Q: What is the target, and where does the antibody sit?

A: It is a DUF2141 domain-containing protein from Algoriphagus, possibly just one domain. The site is mostly loops, with some strand and helix residues. Every structure and binding effect described here is computed, not measured.

Q: Here are the sequences, numbered sequentially along each chain.

Target: MTFLTLLFSLLLSGLHTSQNQASDLHVQIGETRSDRGKILVLVFDQEEGFPDQVDKAFRKFALSPQNGKAELTLSNLPPGKYAFTVLHDEDGDEKMATNFLGIPTEKYGFSNNPRIYFSPPSFESAAVALDGKPKTIQIKLR

Starting antibody Fv: VH: EVQLLESGGGLVQPGGSLRLSCAASGFNIRNYDMNWVRQAPGKGLEWVSSIFRVENEIYYADSVKGRFTISRDNSKNTLYLQMNSLRAEDTAVYYCAGYVFFPNMNVWGQGTTVTVSS VL: DIQMTQSPSSLSASVGDRVTITCRSSQRIEKKLNWYQQKPGKAPKLLIFVASKLQSGVPSRFRGSGSETDFTLTISGLQPEDSATYYCQQSYDPPLTFGGGTKVEIK

Here is the predicted structure of the unmutated complex.
Amino acid sequence: MTFLTLLFSLLLSGLHTSQNQASDLHVQIGETRSDRGKILVLVFDQEEGFPDQVDKAFRKFALSPQNGKAELTLSNLPPGKYAFTVLHDEDGDEKMATNFLGIPTEKYGFSNNPRIYFSPPSFESAAVALDGKPKTIQIKLR
Amino acid sequence: EVQLLESGGGLVQPGGSLRLSCAASGFNIRNYDMNWVRQAPGKGLEWVSSIFRVENEIYYADSVKGRFTISRDNSKNTLYLQMNSLRAEDTAVYYCAGYVFFPNMNVWGQGTTVTVSS
Amino acid sequence: DIQMTQSPSSLSASVGDRVTITCRSSQRIEKKLNWYQQKPGKAPKLLIFVASKLQSGVPSRFRGSGSETDFTLTISGLQPEDSATYYCQQSYDPPLTFGGGTKVEIK
């Protein structure tokens, strides 16, 4: 009786530990208008600063598009929620490219591809939950 | 500096028509979500219509559906609202408003007044 | 259509007061809610977007909160220039409906 109870407890502990482990998040981005410039990525692990405050981003990346696409892997992420802001900077100056008249020339997107009506997306609408299993997401540039 | 300027308001009889214009400067309306919002005298704000950047999706408030048509002319950088079969209830100041995520701008014009009266 | 119920319709307060305005949506809107200030004869001005994010150039005495169907705008330390009508607007799904407005007057 006691030996079997101990074995069951150890098994449950192992399962619980496995579900809390870090995991990889694979991100597929496209389609860009061209292969020029860079795809800028902001990653947020909290609502503060999402979608556009660079100094509040958990991570930042600049990717080179190929054939209208880019890929990113974030390895060993703790369990949690992560939201992505993506912009294609065709000029390659690593600033969000806007002509001097304030006219945006870039495609952009967010994780979960939320609909956007007269405001930015909320963190909740863009958040991807990572629960200890690897995950792949696709972000559309529009 | 970005600006929106509405024009084309005036006095019109019930059943008449007007076309409102909203001229944009400092930005290209092609890249913005564009909206018409109205305010009747002494009343609150009422959303009228939108034309969105993505897919040029168009929506209307039920109170104007079938009578009003939103459009834009990118060569003139101008948003329009064609208002047909006007009613007294359409009397309002009409604002045009634009939004873009980057550089995160929410822009309003000063409004143009439409009065529908016998 | 998503209905936005705003209360109170008006209030009167003194300089330095804390003022709270509420906005209730008829369904969950994922924090996609804007707050506007409108002074007489002027266009609306965006104060708060995504329920709680402060628009650039807006004083920090304005604070938005809420997450499901119940949203608030709080003005801490009311100033004379805050005399205006305030509107909420949902940006979750067209029609992009507004609340009925709250007129704030200074005593």

The first step is heavy E57W/Y99G. What happens?

A: The result is a much poorer predicted binder, with no reliable pose. Heavy E57 only grazes target Y117, whereas heavy Y99 lies against target F118, S119 and P120. Losing that ring is a plausible cause, though the tryptophan may contribute.

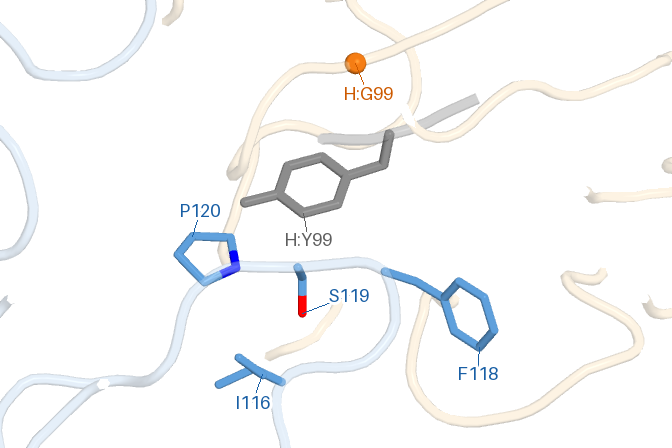
Heavy Y99G beside target I116, F118, S119 and P120, with the old side chain gray, the new orange and the target blue. Only one of the repeated predictions is pictured each time, with dashes for its possible hydrogen bonds; the discussion ignores those that don't recur across predictions.

Q: What about light S91T/L96D?

A: That is a poorer predicted binder. Threonine keeps the hydrogen bond to target S119 and adds contact with F118. Aspartate still meets target Y117, but replacing leucine with a charge beside that ring may be costly.

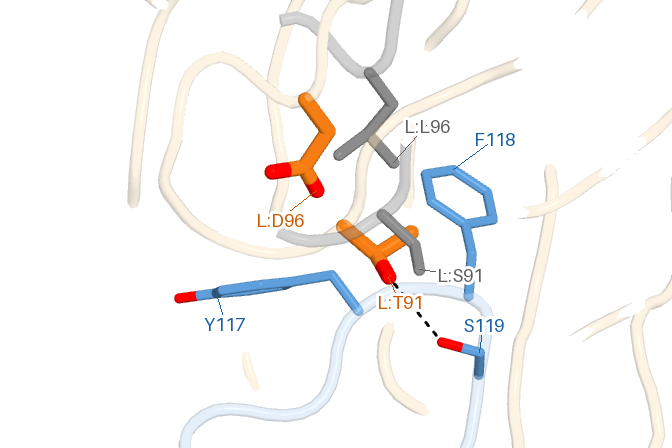
Light S91T/L96D with target Y117, F118 and S119.

Q: And heavy V100K with light Y92L?

A: Predicted binding is about the same. The pose shifts, and lysine trades valine's packing on target P104 for a glancing touch of T105. Either light side chain only brushes target Y117, so neither position seems essential.

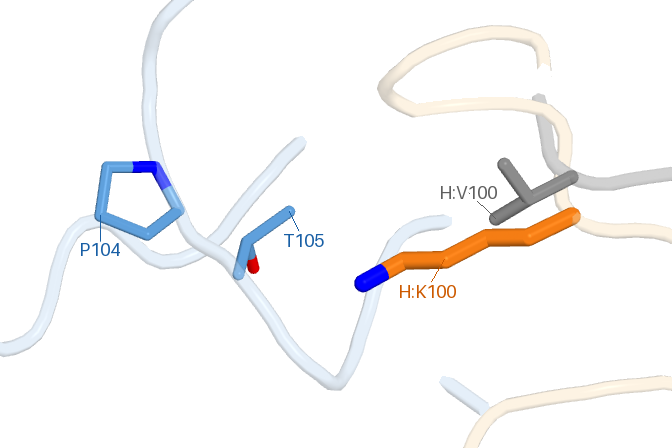
Heavy V100K near target P104 and T105.

Q: How does heavy F101V with light D93G fare?

A: It is a better predicted binder and becomes the current lead. Phenylalanine contacts target P51, D52, T85, Y108, F110 and P120; valine keeps only Y108 and F110. Neighboring heavy F102 now reaches target D52 and F110, suggesting that the smaller residue makes room. Light position 93 stays marginal to target Y117, but neither mutation can be credited alone.

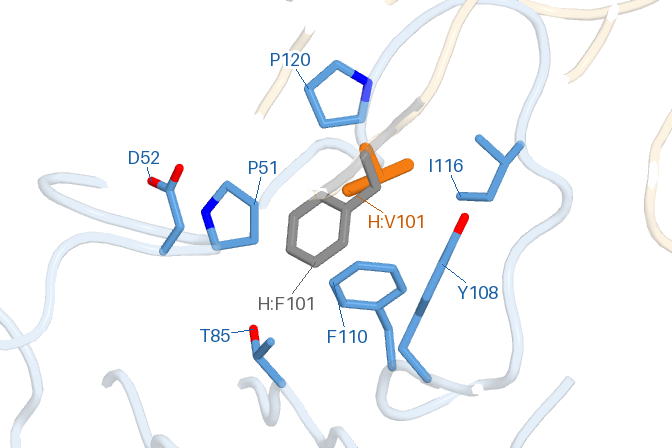
Heavy F101V among target P51, D52, T85, Y108, F110, I116 and P120.

Q: Building on that, what does heavy G98V/P103M do?

A: It gives a poorer predicted binder. The light touch at heavy 98 moves from target F118 to Y117, the one between heavy 103 and target L101 fades, and the pose shifts. Glycine and proline may matter for the shape of CDR-H3.

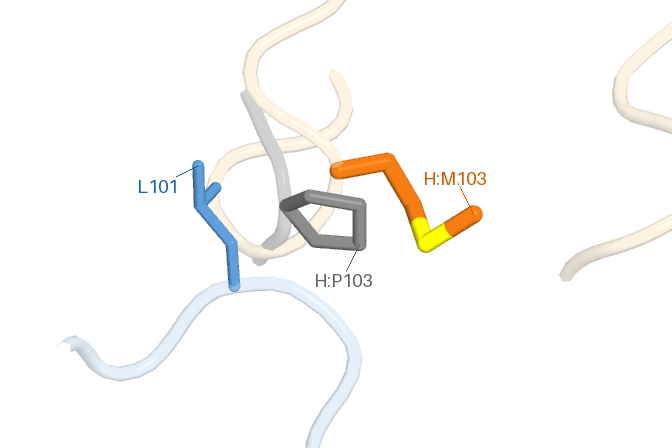
Heavy P103M near target L101.

Q: Next is heavy F102E with light P94M.

A: This makes a much poorer predicted binder. Heavy F102 packs against target D52, T85, F100, Y108 and F110. Glutamate retains only F100 of these, turning to target L87 and L101 and hydrogen bonding to the latter's backbone. A charge probably suits this aromatic patch badly. Light position 94 still contacts target Y117, though losing proline could also matter.

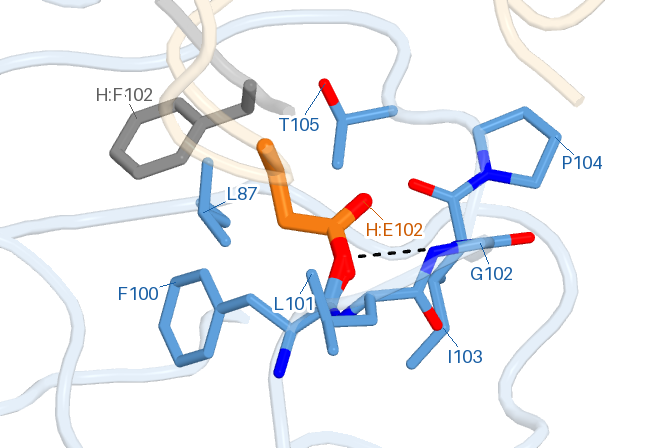
Heavy F102E with target L87 and the stretch from F100 to T105.

Q: What follows from heavy N31D with light L96S?

A: A better predicted binder, which takes over as the current lead. Light S96 still packs on target Y117 and adds a hydrogen bond through its own backbone, while heavy W47 gains target F118. A small, neutral side chain may let that loop settle in. Heavy position 31 loses its faint contact with target E106, and its share is unclear.

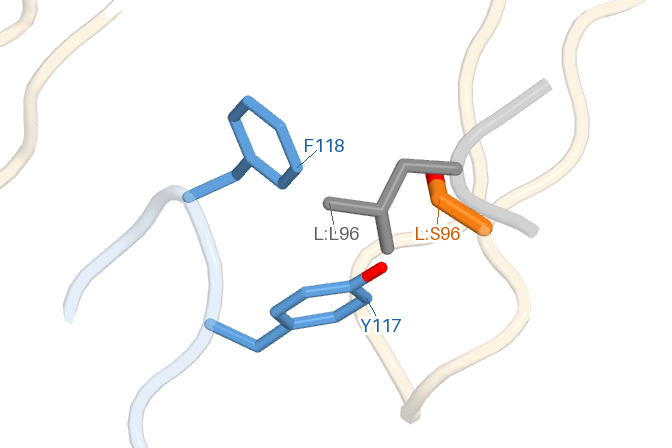
Light L96S beside target Y117 and F118.

Q: And heavy N104Q with light F49A?

A: The pair is a poorer predicted binder than the current lead. Glutamine still meets target P120, but alanine gives up the phenylalanine's packing on that proline. The pose shifts, and heavy N35 and W47 lose target F118. Either mutation could be responsible.

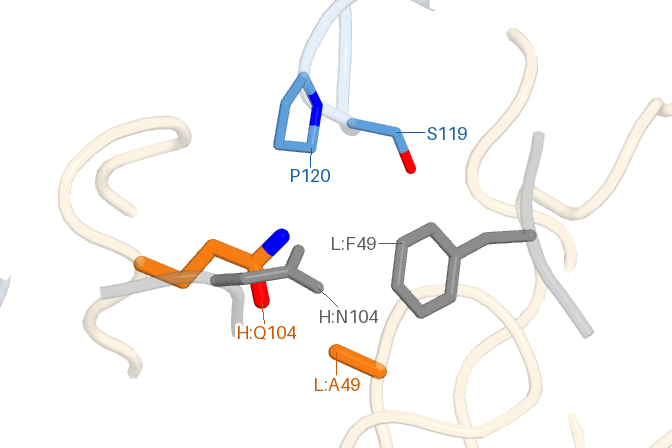
Heavy N104Q and light F49A near target S119 and P120.

Q: How about heavy Y99L with light S91A?

A: It is a poorer predicted binder. Tyrosine spans target I116, F118 and S119, while leucine reaches only F118. Alanine also meets target F118 but cannot make serine's hydrogen bond to S119.

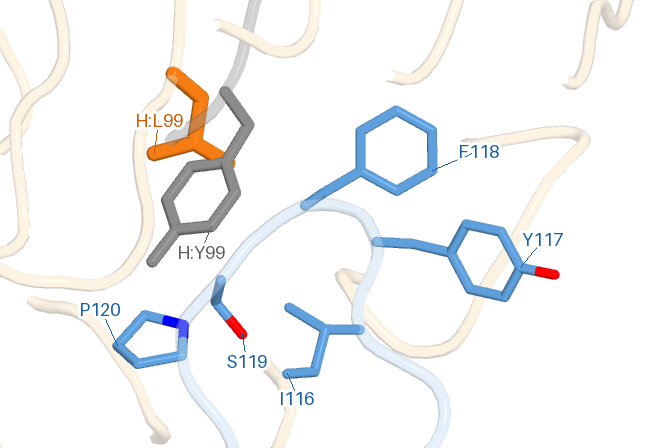
Heavy Y99L against target I116 through P120.

Q: What does heavy V101S/N104I give?

A: A much poorer predicted binder. The pose shifts, and serine leaves valine's partners, target Y108, F110 and P120, for I116 and S119, bonding to the S119 backbone. Isoleucine keeps target P120. The lost hydrophobic packing seems a likely cost, although the mutations are not separated.

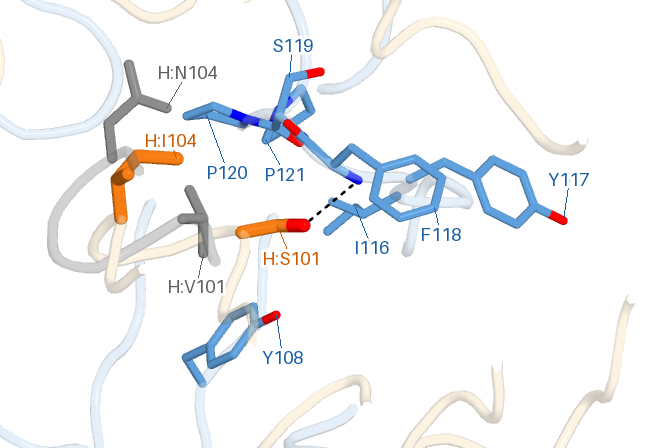
Heavy V101S/N104I with target Y108 and I116 through P121.

Q: And light S91A/Y92L?

A: This is a comparable predicted binder. The hydrogen bond to target S119 goes, and light position 92 still only skims target R115 and Y117. That bond thus appears dispensable, pointing to heavy Y99L as the likelier problem in the earlier step with light S91A.

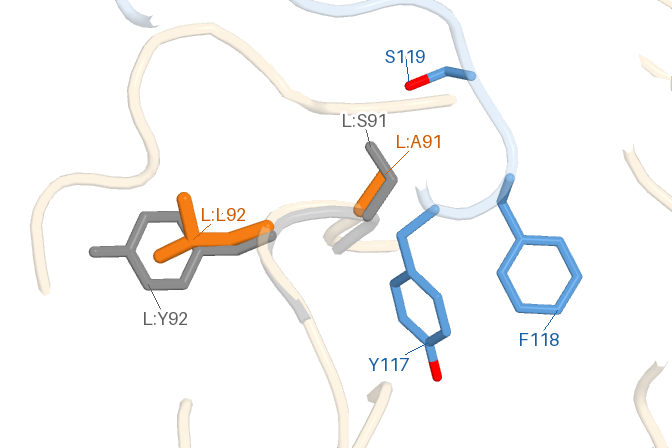
Light S91A/Y92L near target Y117, F118 and S119.

Q: What happens with heavy N104Q and light S91Q?

A: They yield a much poorer predicted binder. Heavy Q104 keeps target P120, while light Q91 exchanges the S119 bond for packing on target F118, possibly crowding it. The pose shifts and heavy N35 and W47 lose that ring, as in the other step with heavy N104Q, so that mutation is suspect too.

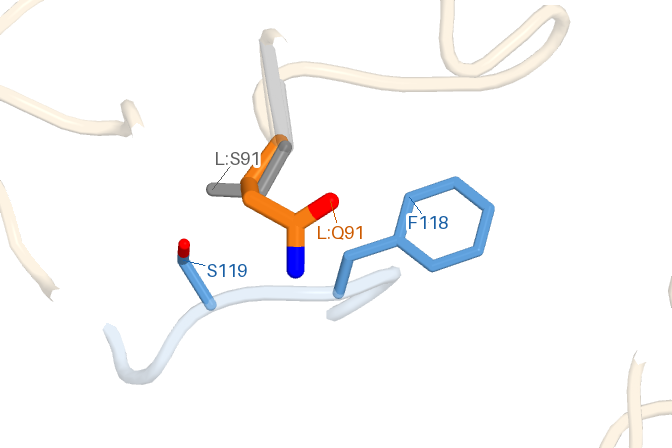
Light S91Q by target F118 and S119, with the old binder laid onto the new pose.

Q: How does heavy D33N/V100R compare?

A: It is level with the current lead in predicted binding. Asparagine turns a faint contact into hydrogen bonds with the backbone of target I116 and Y117. Arginine skims target I103 and P104, where valine has no steady partner. Losses elsewhere, including heavy Y59's bond to target R115, may offset the gains.

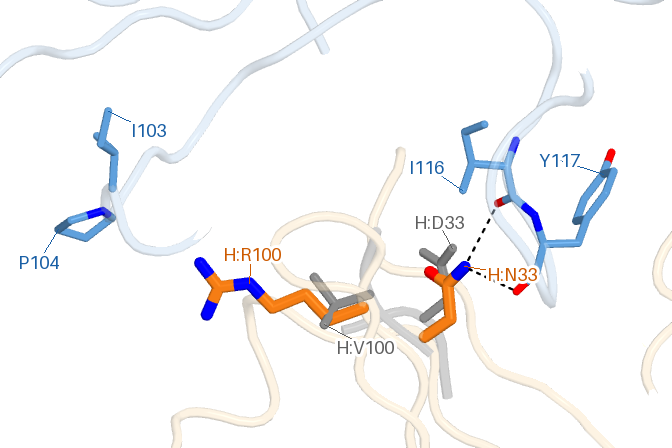
Heavy D33N/V100R with target I103, P104, I116 and Y117.

Q: And light S91A/G93E?

A: Predicted binding hardly moves. Alanine again drops the bond to target S119, and glutamate, like glycine, only brushes target R115 and Y117. Heavy E57 loses its salt bridge to target R115 without evident cost.

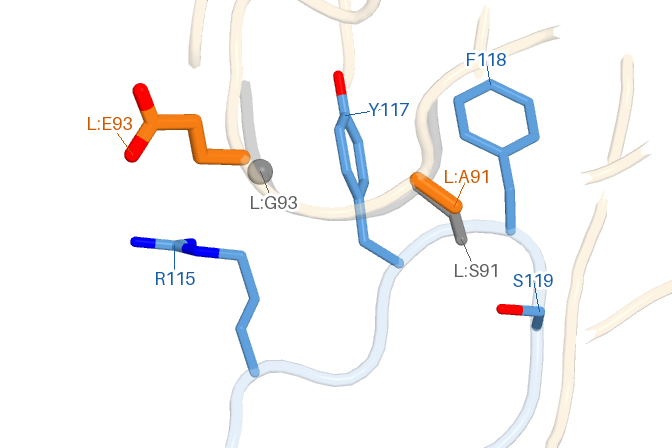
Light S91A/G93E near target R115, Y117, F118 and S119.

Q: What about light E30D/S96T?

A: The outcome is a similar predicted binder. The shorter aspartate keeps its backbone bond to target S122 but no longer reaches E124 and S125. Threonine preserves serine's contacts with target Y117 and adds F118, so either small hydroxyl residue seems to fit.

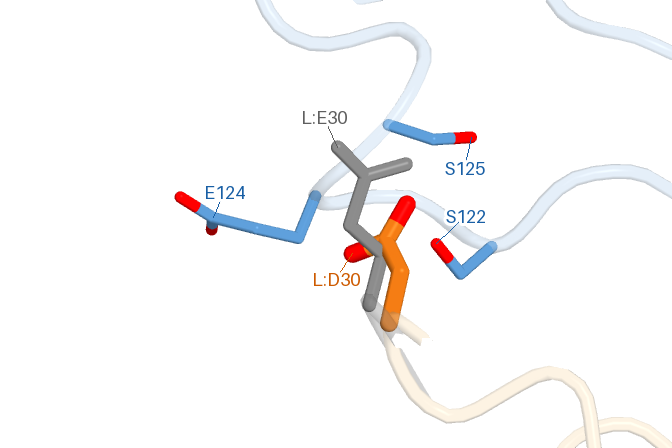
Light E30D beside target S122, E124 and S125.

Q: Which design is best overall?

A: The one carrying heavy N31D/F101V and light D93G/L96S. It is a better predicted binder than the start, with moderate confidence in its interface.

Final design: VH: EVQLLESGGGLVQPGGSLRLSCAASGFNIRDYDMNWVRQAPGKGLEWVSSIFRVENEIYYADSVKGRFTISRDNSKNTLYLQMNSLRAEDTAVYYCAGYVVFPNMNVWGQGTTVTVSS VL: DIQMTQSPSSLSASVGDRVTITCRSSQRIEKKLNWYQQKPGKAPKLLIFVASKLQSGVPSRFRGSGSETDFTLTISGLQPEDSATYYCQQSYGPPSTFGGGTKVEIK

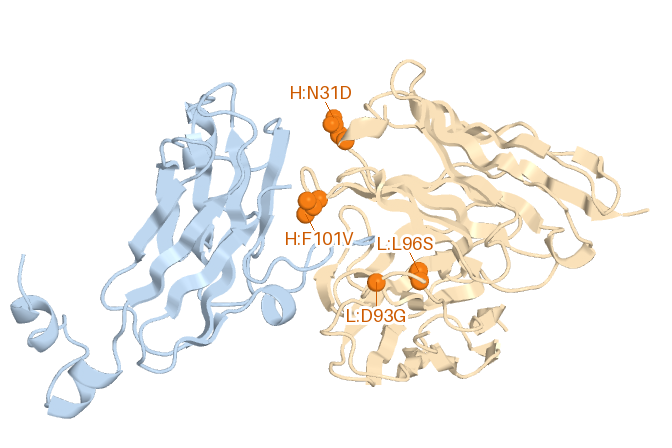
The final complex, with the target pale blue, the binder pale orange and side chains that differ from the start as orange spheres.

Q: What does this target want from a binder?

A: The predictions favor enclosing the target loop from I116 to P120 and covering the aromatic patch of target F100, Y108 and F110. For the loop, that suggests an aromatic residue at heavy 99, serine or threonine at light 96, serine or alanine at light 91, and keeping heavy N104 and light F49 against target P120. For the patch, it suggests a compact hydrophobic residue at heavy 101 beside phenylalanine at heavy 102. Heavy 100 and light 92 and 93 look tolerant.

The predictions disfavor designs with acidic residues at heavy 102 or light 96, serine at heavy 101, a smaller residue at heavy 99, glutamine at light 91, or replacements for heavy G98 and P103. All these mutations come in pairs, so each preference remains an inference.